Student: The binder, an antibody Fv, covers a patch of strands and neighbouring loops on a RimM N-terminal domain-containing protein from Williamsoniiplasma.

The target sequence is: MQEKLMRIGEIVNTVGIKGTVKVLLDSNLDINDLSNFKLCFYQTNSKVFIPLQIKTLEVKNNTLLISFIDFENINDVQKFRNQILYAPIEIEAFSLIPHWTEYKIETELGEGIVIDWMNNSVQYLIKIRVQNHDFWVPMVDEYLVVKNDETKTIQLKNIRGLM

The starting design is: VH: EVQLLESGGGLEQPGGSLRLSCVVSGFTFSDYDMNWVRQAPGKGLEWVAIISYDGSKKYHADSVKGRFTISRDDSKNTLFLQMNNLRAEDTAVYYCTTLRNRRRNRDSDFWGQGTLVTVSS VL: DIVMTQSPLSLPVSPGEPASISCRSTQSDVENGLWLLDWYLQKPGQSPQLLIYLMVIQFSGVPDRFSGSGSGTYFTLKISRVEAEDFGVYYCVQRQQPPFTFGQGTKLEIK

The predicted pose of the binder on its target:
Amino acid sequence: MQEKLMRIGEIVNTVGIKGTVKVLLDSNLDINDLSNFKLCFYQTNSKVFIPLQIKTLEVKNNTLLISFIDFENINDVQKFRNQILYAPIEIEAFSLIPHWTEYKIETELGEGIVIDWMNNSVQYLIKIRVQNHDFWVPMVDEYLVVKNDETKTIQLKNIRGLM
Amino acid sequence: EVQLLESGGGLEQPGGSLRLSCVVSGFTFSDYDMNWVRQAPGKGLEWVAIISYDGSKKYHADSVKGRFTISRDDSKNTLFLQMNNLRAEDTAVYYCTTLRNRRRNRDSDFWGQGTLVTVSS
Amino acid sequence: DIVMTQSPLSLPVSPGEPASISCRSTQSDVENGLWLLDWYLQKPGQSPQLLIYLMVIQFSGVPDRFSGSGSGTYFTLKISRVEAEDFGVYYCVQRQQPPFTFGQGTKLEIK
């Protein structure tokens, strides 16, 4: 029930003279659907989050070009340089990418590593290398025993049929 | 098709008890926080209670705290409201609703048609 | 508790005219300010339907003539050109922290 904001990146520069800012997104984010991304926040030194209503939004790779309602020129937005930008988690415009390559893989076939990953809109899949075989494993209960984030280990089962 | 079907309303005396049910279909019930919202005849909306999607957290409005208890049974896709020590001011249509849910699921603001509770001596 | 106060309580308008409804909270002491604020329309004999959530975001299928704004303790719903289907009672609600609270309602009615 507790609604929270998530950090998404940093305002690194202004762009042009009409109050557009350039936001460098954090490297650990996926962009999901930005159609409802109309509200974001920055945090003051006193830990208060201040809302900014998004007027225009353009996506280029890992950056956003954003202008804000009521901030019409470069002078209005220079104070935002180096500010951290936050988005409401509820709109699910962004999600965190797990750092999958930091995990060791334990299987019935021995130890392995993660070499790739993807999200197919339903679930995460990881591509693992075990005994010099590379294959995809869905991160679902049929194959996933435990993901331990403190030890950075993932234990898998029933993977023979996936090779 | 999404459906939220409330039942269990009716006429009761002050001090009595009723149990409301809301049977849900058309979405994954266990993904949603669930709410009861009531509306007295000719009056505005009043939030009554919420239960989290996993049932771990419950909150009740001060006007019903200690008398009403929200609960859920995910195996039956059913939300409940146990209403004890009813008062005349509890007379209202009771809606089962997700309200705006935190989890993204398109068109996730779902409301039932309501069930009428009348508390009268 | 956060009390939400709507103004006006009754708003007569003619179709084609703009309308503006406000909602004000009694508390601004929340560290992050109030921003989990939604707007609902209830037509006679119907359940409430969501129009705007998070102060500014149109719910799916809601016409572009509806817009929301606000910050802190003051929030506004605007209808750029009222249509026949827009008449009914409008509510704001905060869901930032329990107990969640609705405004009293604003009845939009034909002038």

What is that surface like?

Tutor: It mixes nonpolar residues, including Leu5, Leu39, Phe41 and Pro88, with charged ones such as Lys38 and Glu90. Numbering runs sequentially along each chain. All structures and binding effects here are computed predictions, not laboratory measurements.

Student: In the starting design, VH Lys57 grazes target Met1, and VL Ile57 rests against target Asn36 and Lys38. Is VH K57L + VL I57T an improvement?

Tutor: No, it's a predicted step backward. The leucine finds no lasting contact, and the threonine keeps Asn36 but loses Lys38. Reduced packing may be responsible, though neither substitution is isolated.

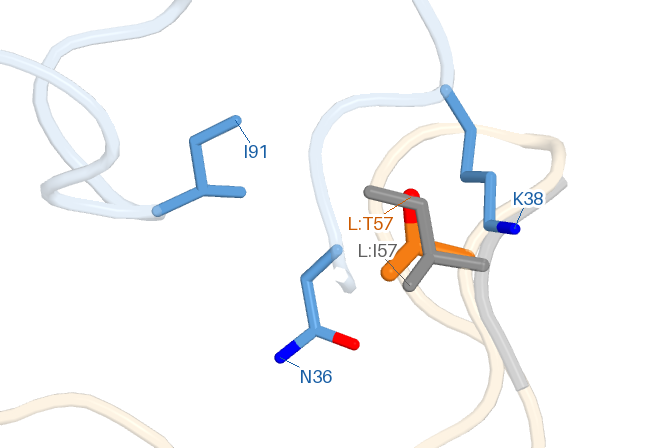
VL I57T beside target Asn36, Lys38 and Ile91, with the old side chain gray, the new one orange and target residues blue. These views use one predicted model apiece and draw its polar contacts as dashes; the text follows the consensus of the predictions, so the two can differ.

Student: VL Met55, in CDR-L2, lies against target Leu39. Where does VL M55V stand?

Tutor: Behind the starting design in predicted binding. Valine makes no steady contact, probably because it lacks methionine's reach.

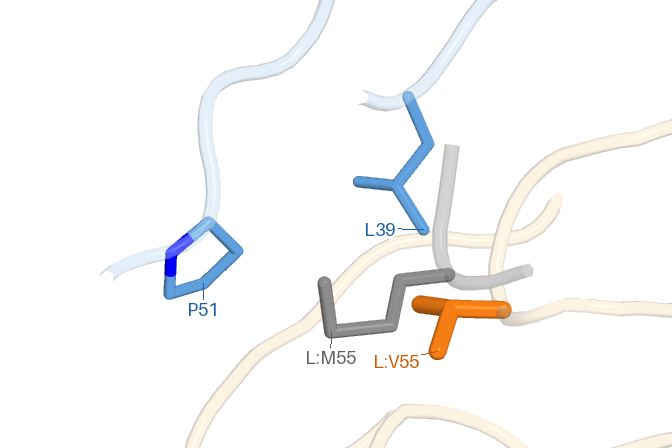
VL M55V beside target Leu39 and Pro51.

Student: VL Leu36 brushes target Glu90, and VL Val56, in CDR-L2, meets target Gln53. Should I prioritize VL L36N + V56D?

Tutor: No, predicted binding falls sharply. No reliable pose emerges, so the new contacts are unknown. Both sites turn polar, and burying them may carry a cost in shed water.

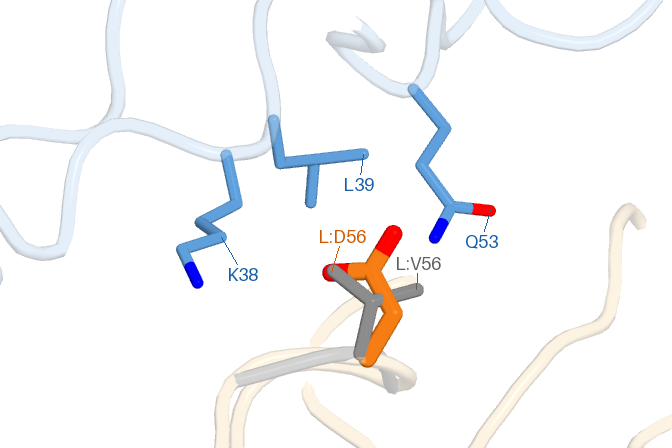
VL V56D, overlaid on the earlier pose, with target Lys38, Leu39 and Gln53.

Student: VH Arg104, in CDR-H3, leans on target Glu92, while VL Leu36 skims Glu90. Does VH R104D + VL L36V improve things?

Tutor: No, it's predicted to be on par, so the starting design stays. The aspartate has no stable contact, while the valine meets target Lys4. Added VL packing on target Leu39 and Pro51 may offset the loss, or the arginine may matter little.

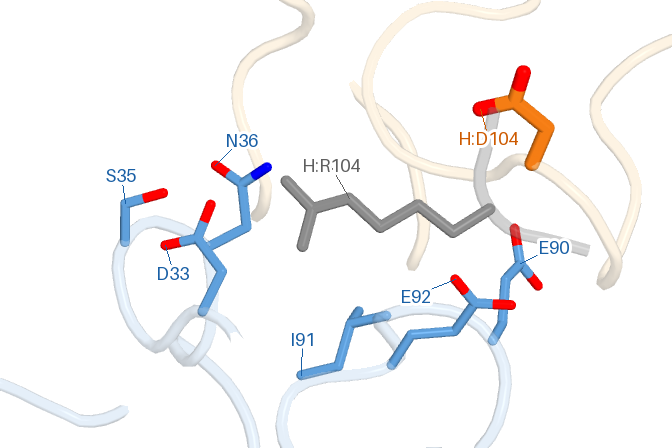
VH R104D near target Asp33, Glu90 and Glu92.

Student: VL Val30 and Gly33, in CDR-L1, have no consistent target contact. Where does VL V30P + G33P stand?

Tutor: Ahead in the predictions, and it becomes the current lead. The pose shifts, with VL Pro33 and Glu31 settling against target Val48 and VL Pro30 grazing it. Proline restricts the backbone, so the pair may hold the loop against this strand.

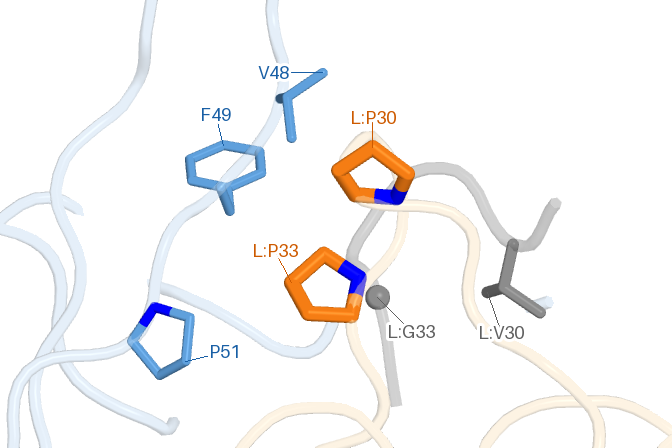
VL V30P + G33P beside target Val48, Phe49 and Pro51.

Student: With VL Pro33 now on target Val48, should I prioritize VL P33D?

Tutor: No, expected binding falls. The pose moves again, the aspartate only skims target Ile50 and Pro51, and VL Glu31 loses Val48. A rigid, nonpolar ring seems to suit this strand better than a charge.

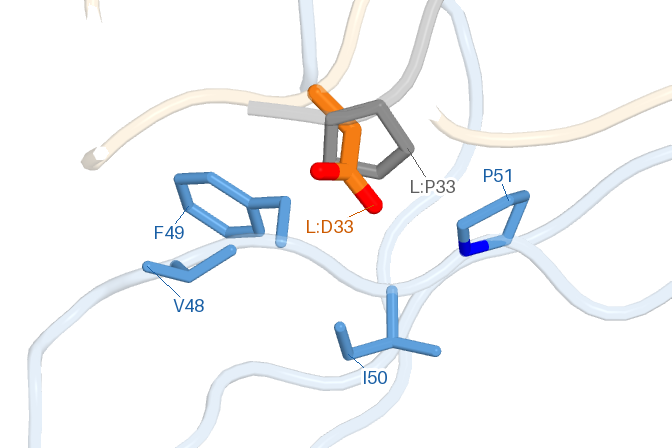
VL P33D with target Val48, Ile50 and Pro51.

Student: VL Leu54 contacts target Pro88 and Ile91, and VL Ile57 contacts target Asn36, Lys38 and Ile91. Is VL L54I + I57H an improvement over the current lead?

Tutor: No, it's a large predicted step backward, without a trustworthy pose. Different branching and a polar ring could each disturb the fit around Ile91, but their effects can't be separated.

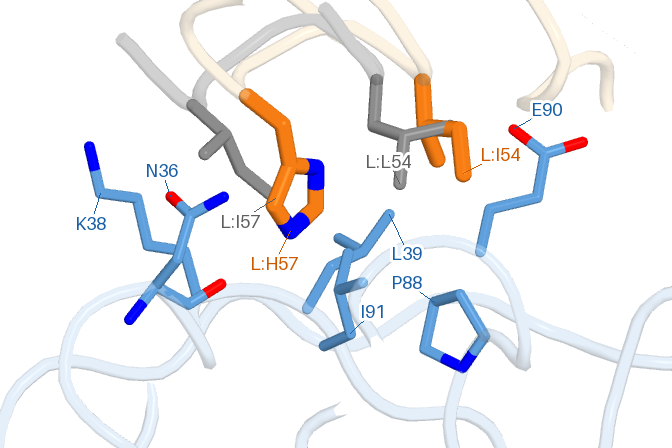
VL L54I + I57H among target Asn36, Lys38, Pro88 and Ile91.

Student: VH Arg104 now just brushes target Glu92, and VL Val56 sits against target Lys38 and Gln53. Where does VH R104P + VL V56A stand?

Tutor: Far behind the current lead in modelled binding, and its placement is uncertain. Alanine may be too small to preserve the packing, or proline may distort CDR-H3.

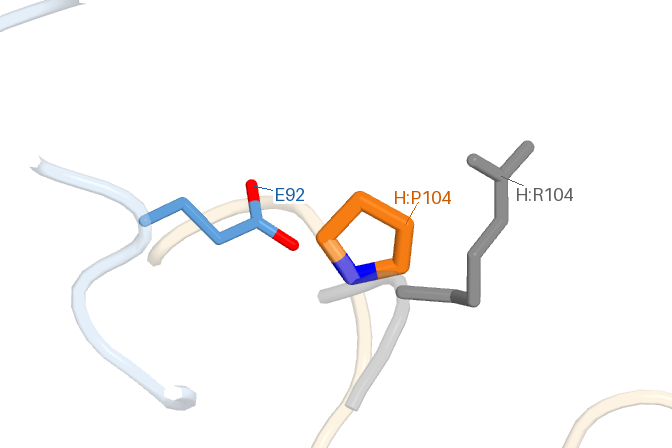
VH R104P near target Glu92.

Student: VH Lys57 has no regular partner now, while VL Val56 has those same two. Should I prioritize VH K57S + VL V56N?

Tutor: No, predicted binding drops steeply, with no dependable pose. Every variant replacing Val56 has fared this way, which suggests that its branched, nonpolar side chain matters, although each carries another substitution too.

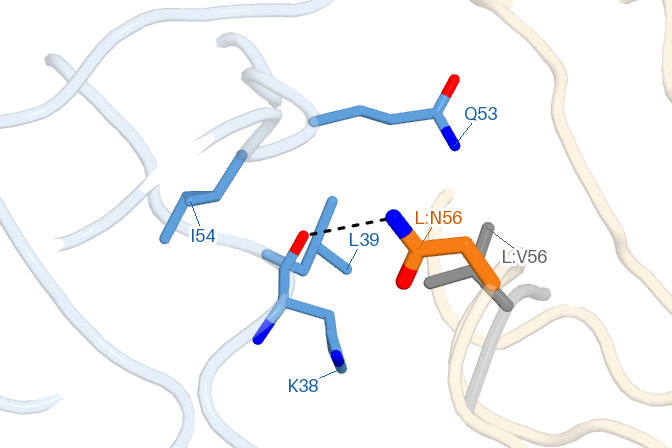
VL V56N beside target Lys38, Leu39 and Gln53.

Student: In CDR-H3, VH Arg100 forms a salt bridge with target Glu90, and VH Arg106 grazes target Glu92. Is VH R100E + R106Q an improvement?

Tutor: No, it's computed to be on par and isn't kept. The pose shifts and the bridge disappears, while the glutamine still grazes Glu92. That bridge appears dispensable, or the shift compensates.

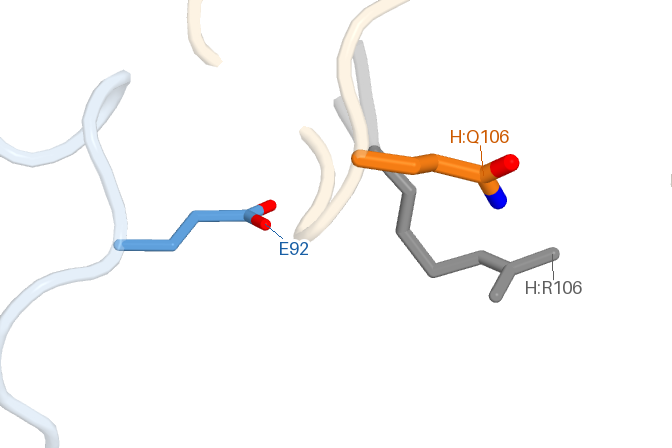
VH R106Q near target Glu92.

Student: Neither VH Tyr59, in CDR-H2, nor VL Gln97, in CDR-L3, steadily touches the target in the current lead. Where does VH Y59H + VL Q97E stand?

Tutor: Ahead in predicted binding, so both substitutions join the current lead. The pose shifts, but neither new residue makes a lasting contact, and the contacts don't explain the gain.

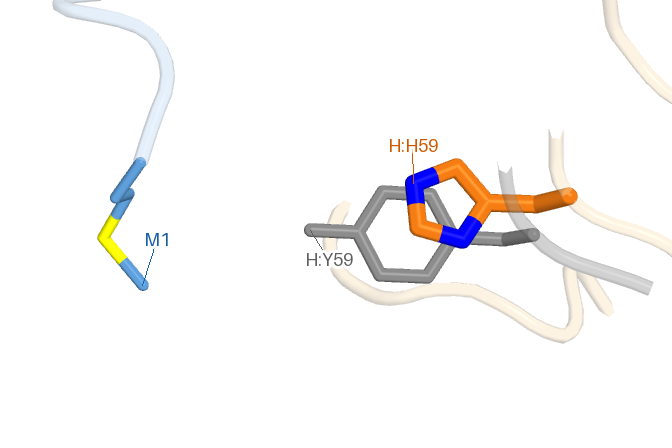
VH Y59H with target Met1.

Student: VH Asn101, in CDR-H3, lightly touches target Glu90. Should I prioritize VH N101E?

Tutor: No, modelled binding falls. The new glutamate finds no steady partner, perhaps because Glu90 repels it.

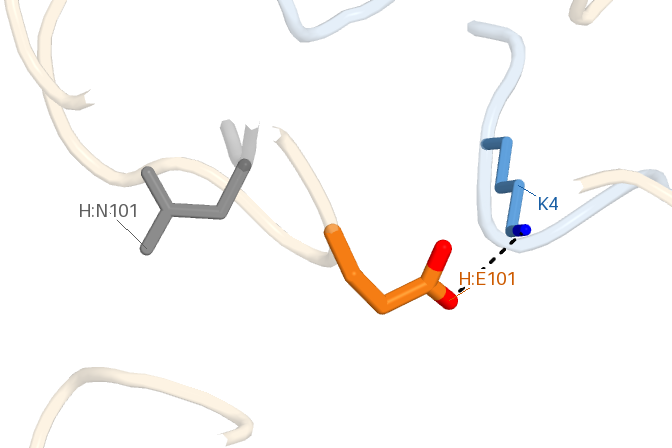
VH N101E with target Lys4.

Student: VL Glu31 rests on target Val48, and VL Leu54 on target Pro88 and Glu90. Is VL E31I + L54Y an improvement?

Tutor: No, it's a big step backward in the predictions. The isoleucine only brushes Val48. The tyrosine keeps leucine's partners, reaches target Leu39 and hydrogen-bonds to Glu90, but VL Trp35 loses Pro88. The larger ring may crowd that tryptophan, though E31I could share the blame.

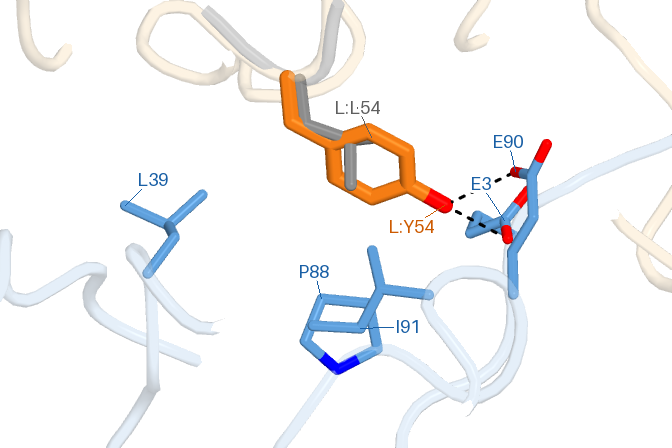
VL L54Y among target Leu39, Pro88 and Glu90.

Student: VL Trp35, a framework residue, nestles against target Lys4, Leu5, Phe41 and Pro88. Where does VL W35F stand?

Tutor: Ahead in computed binding, making it the current lead. Phenylalanine keeps those partners and adds target Met1 and Leu39. VL Pro30 now meets target Val48 and forms a backbone-to-backbone hydrogen bond with target Phe49, while VL Glu31 moves to target Lys47. VL Pro33 gives up Val48, and VL Leu54 gives up Pro88. The smaller ring probably fits this nonpolar patch better, letting CDR-L1 settle along the strand.

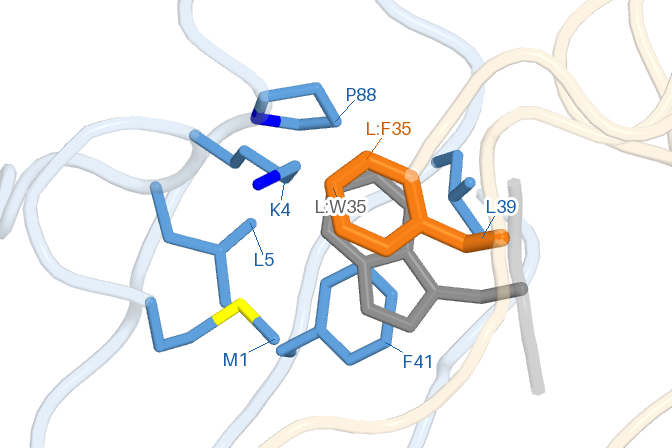
VL W35F among target Leu5, Leu39, Phe41 and Pro88.

Student: Next door, VL Leu36 now lies against target Lys4. Should I prioritize VL L36F?

Tutor: No, expected binding falls a long way. The ring keeps Lys4 and adds target Met1, but VL Pro30 loses its Val48 packing and backbone hydrogen bond, and VL Glu31 loses Lys47. The extra bulk may lever CDR-L1 off the strand.

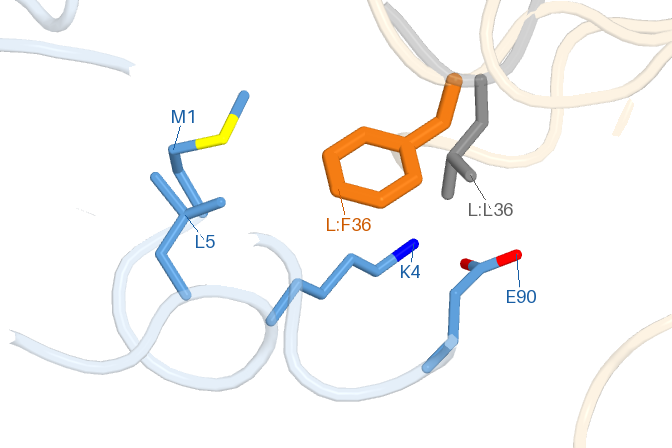
VL L36F beside target Met1, Lys4 and Leu5.

Student: Which design is best overall?

Tutor: The one carrying VH Y59H and VL V30P + G33P + W35F + Q97E, which is predicted to bind far better than the start, with a confidently modelled interface.

Its sequence is: VH: EVQLLESGGGLEQPGGSLRLSCVVSGFTFSDYDMNWVRQAPGKGLEWVAIISYDGSKKHHADSVKGRFTISRDDSKNTLFLQMNNLRAEDTAVYYCTTLRNRRRNRDSDFWGQGTLVTVSS VL: DIVMTQSPLSLPVSPGEPASISCRSTQSDPENPLFLLDWYLQKPGQSPQLLIYLMVIQFSGVPDRFSGSGSGTYFTLKISRVEAEDFGVYYCVQRQEPPFTFGQGTKLEIK

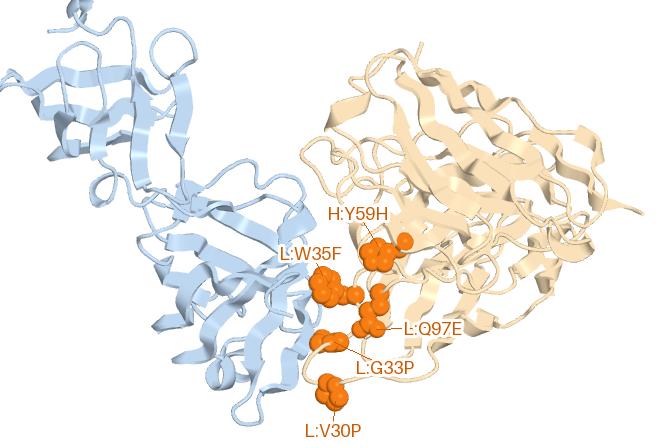
The whole final complex, with the target pale blue, the binder pale orange and side chains that differ from the start as orange spheres.

Student: What does this target want from a binder?

Tutor: The predictions favor an interface carried mostly by VL. Its Phe35 supplies a compact aromatic ring for the target's Leu5, Leu39, Phe41 and Pro88 patch, while prolines at VL 30 and 33 line the strand bearing target Val48 and Phe49. They also favor keeping the nonpolar run of VL Leu54, Met55, Val56 and Ile57, and a modest aliphatic side chain at VL 36. VL Arg95 and VH Arg100 pair with target Glu90, though the VH bridge looks replaceable. VH His59 and VL Glu97 are favored together, for unclear reasons.

They argue against bulky rings at VL 36 and possibly 54, shorter or more polar residues at VL 55 to 57, and acidic side chains at VL 33 or VH 101.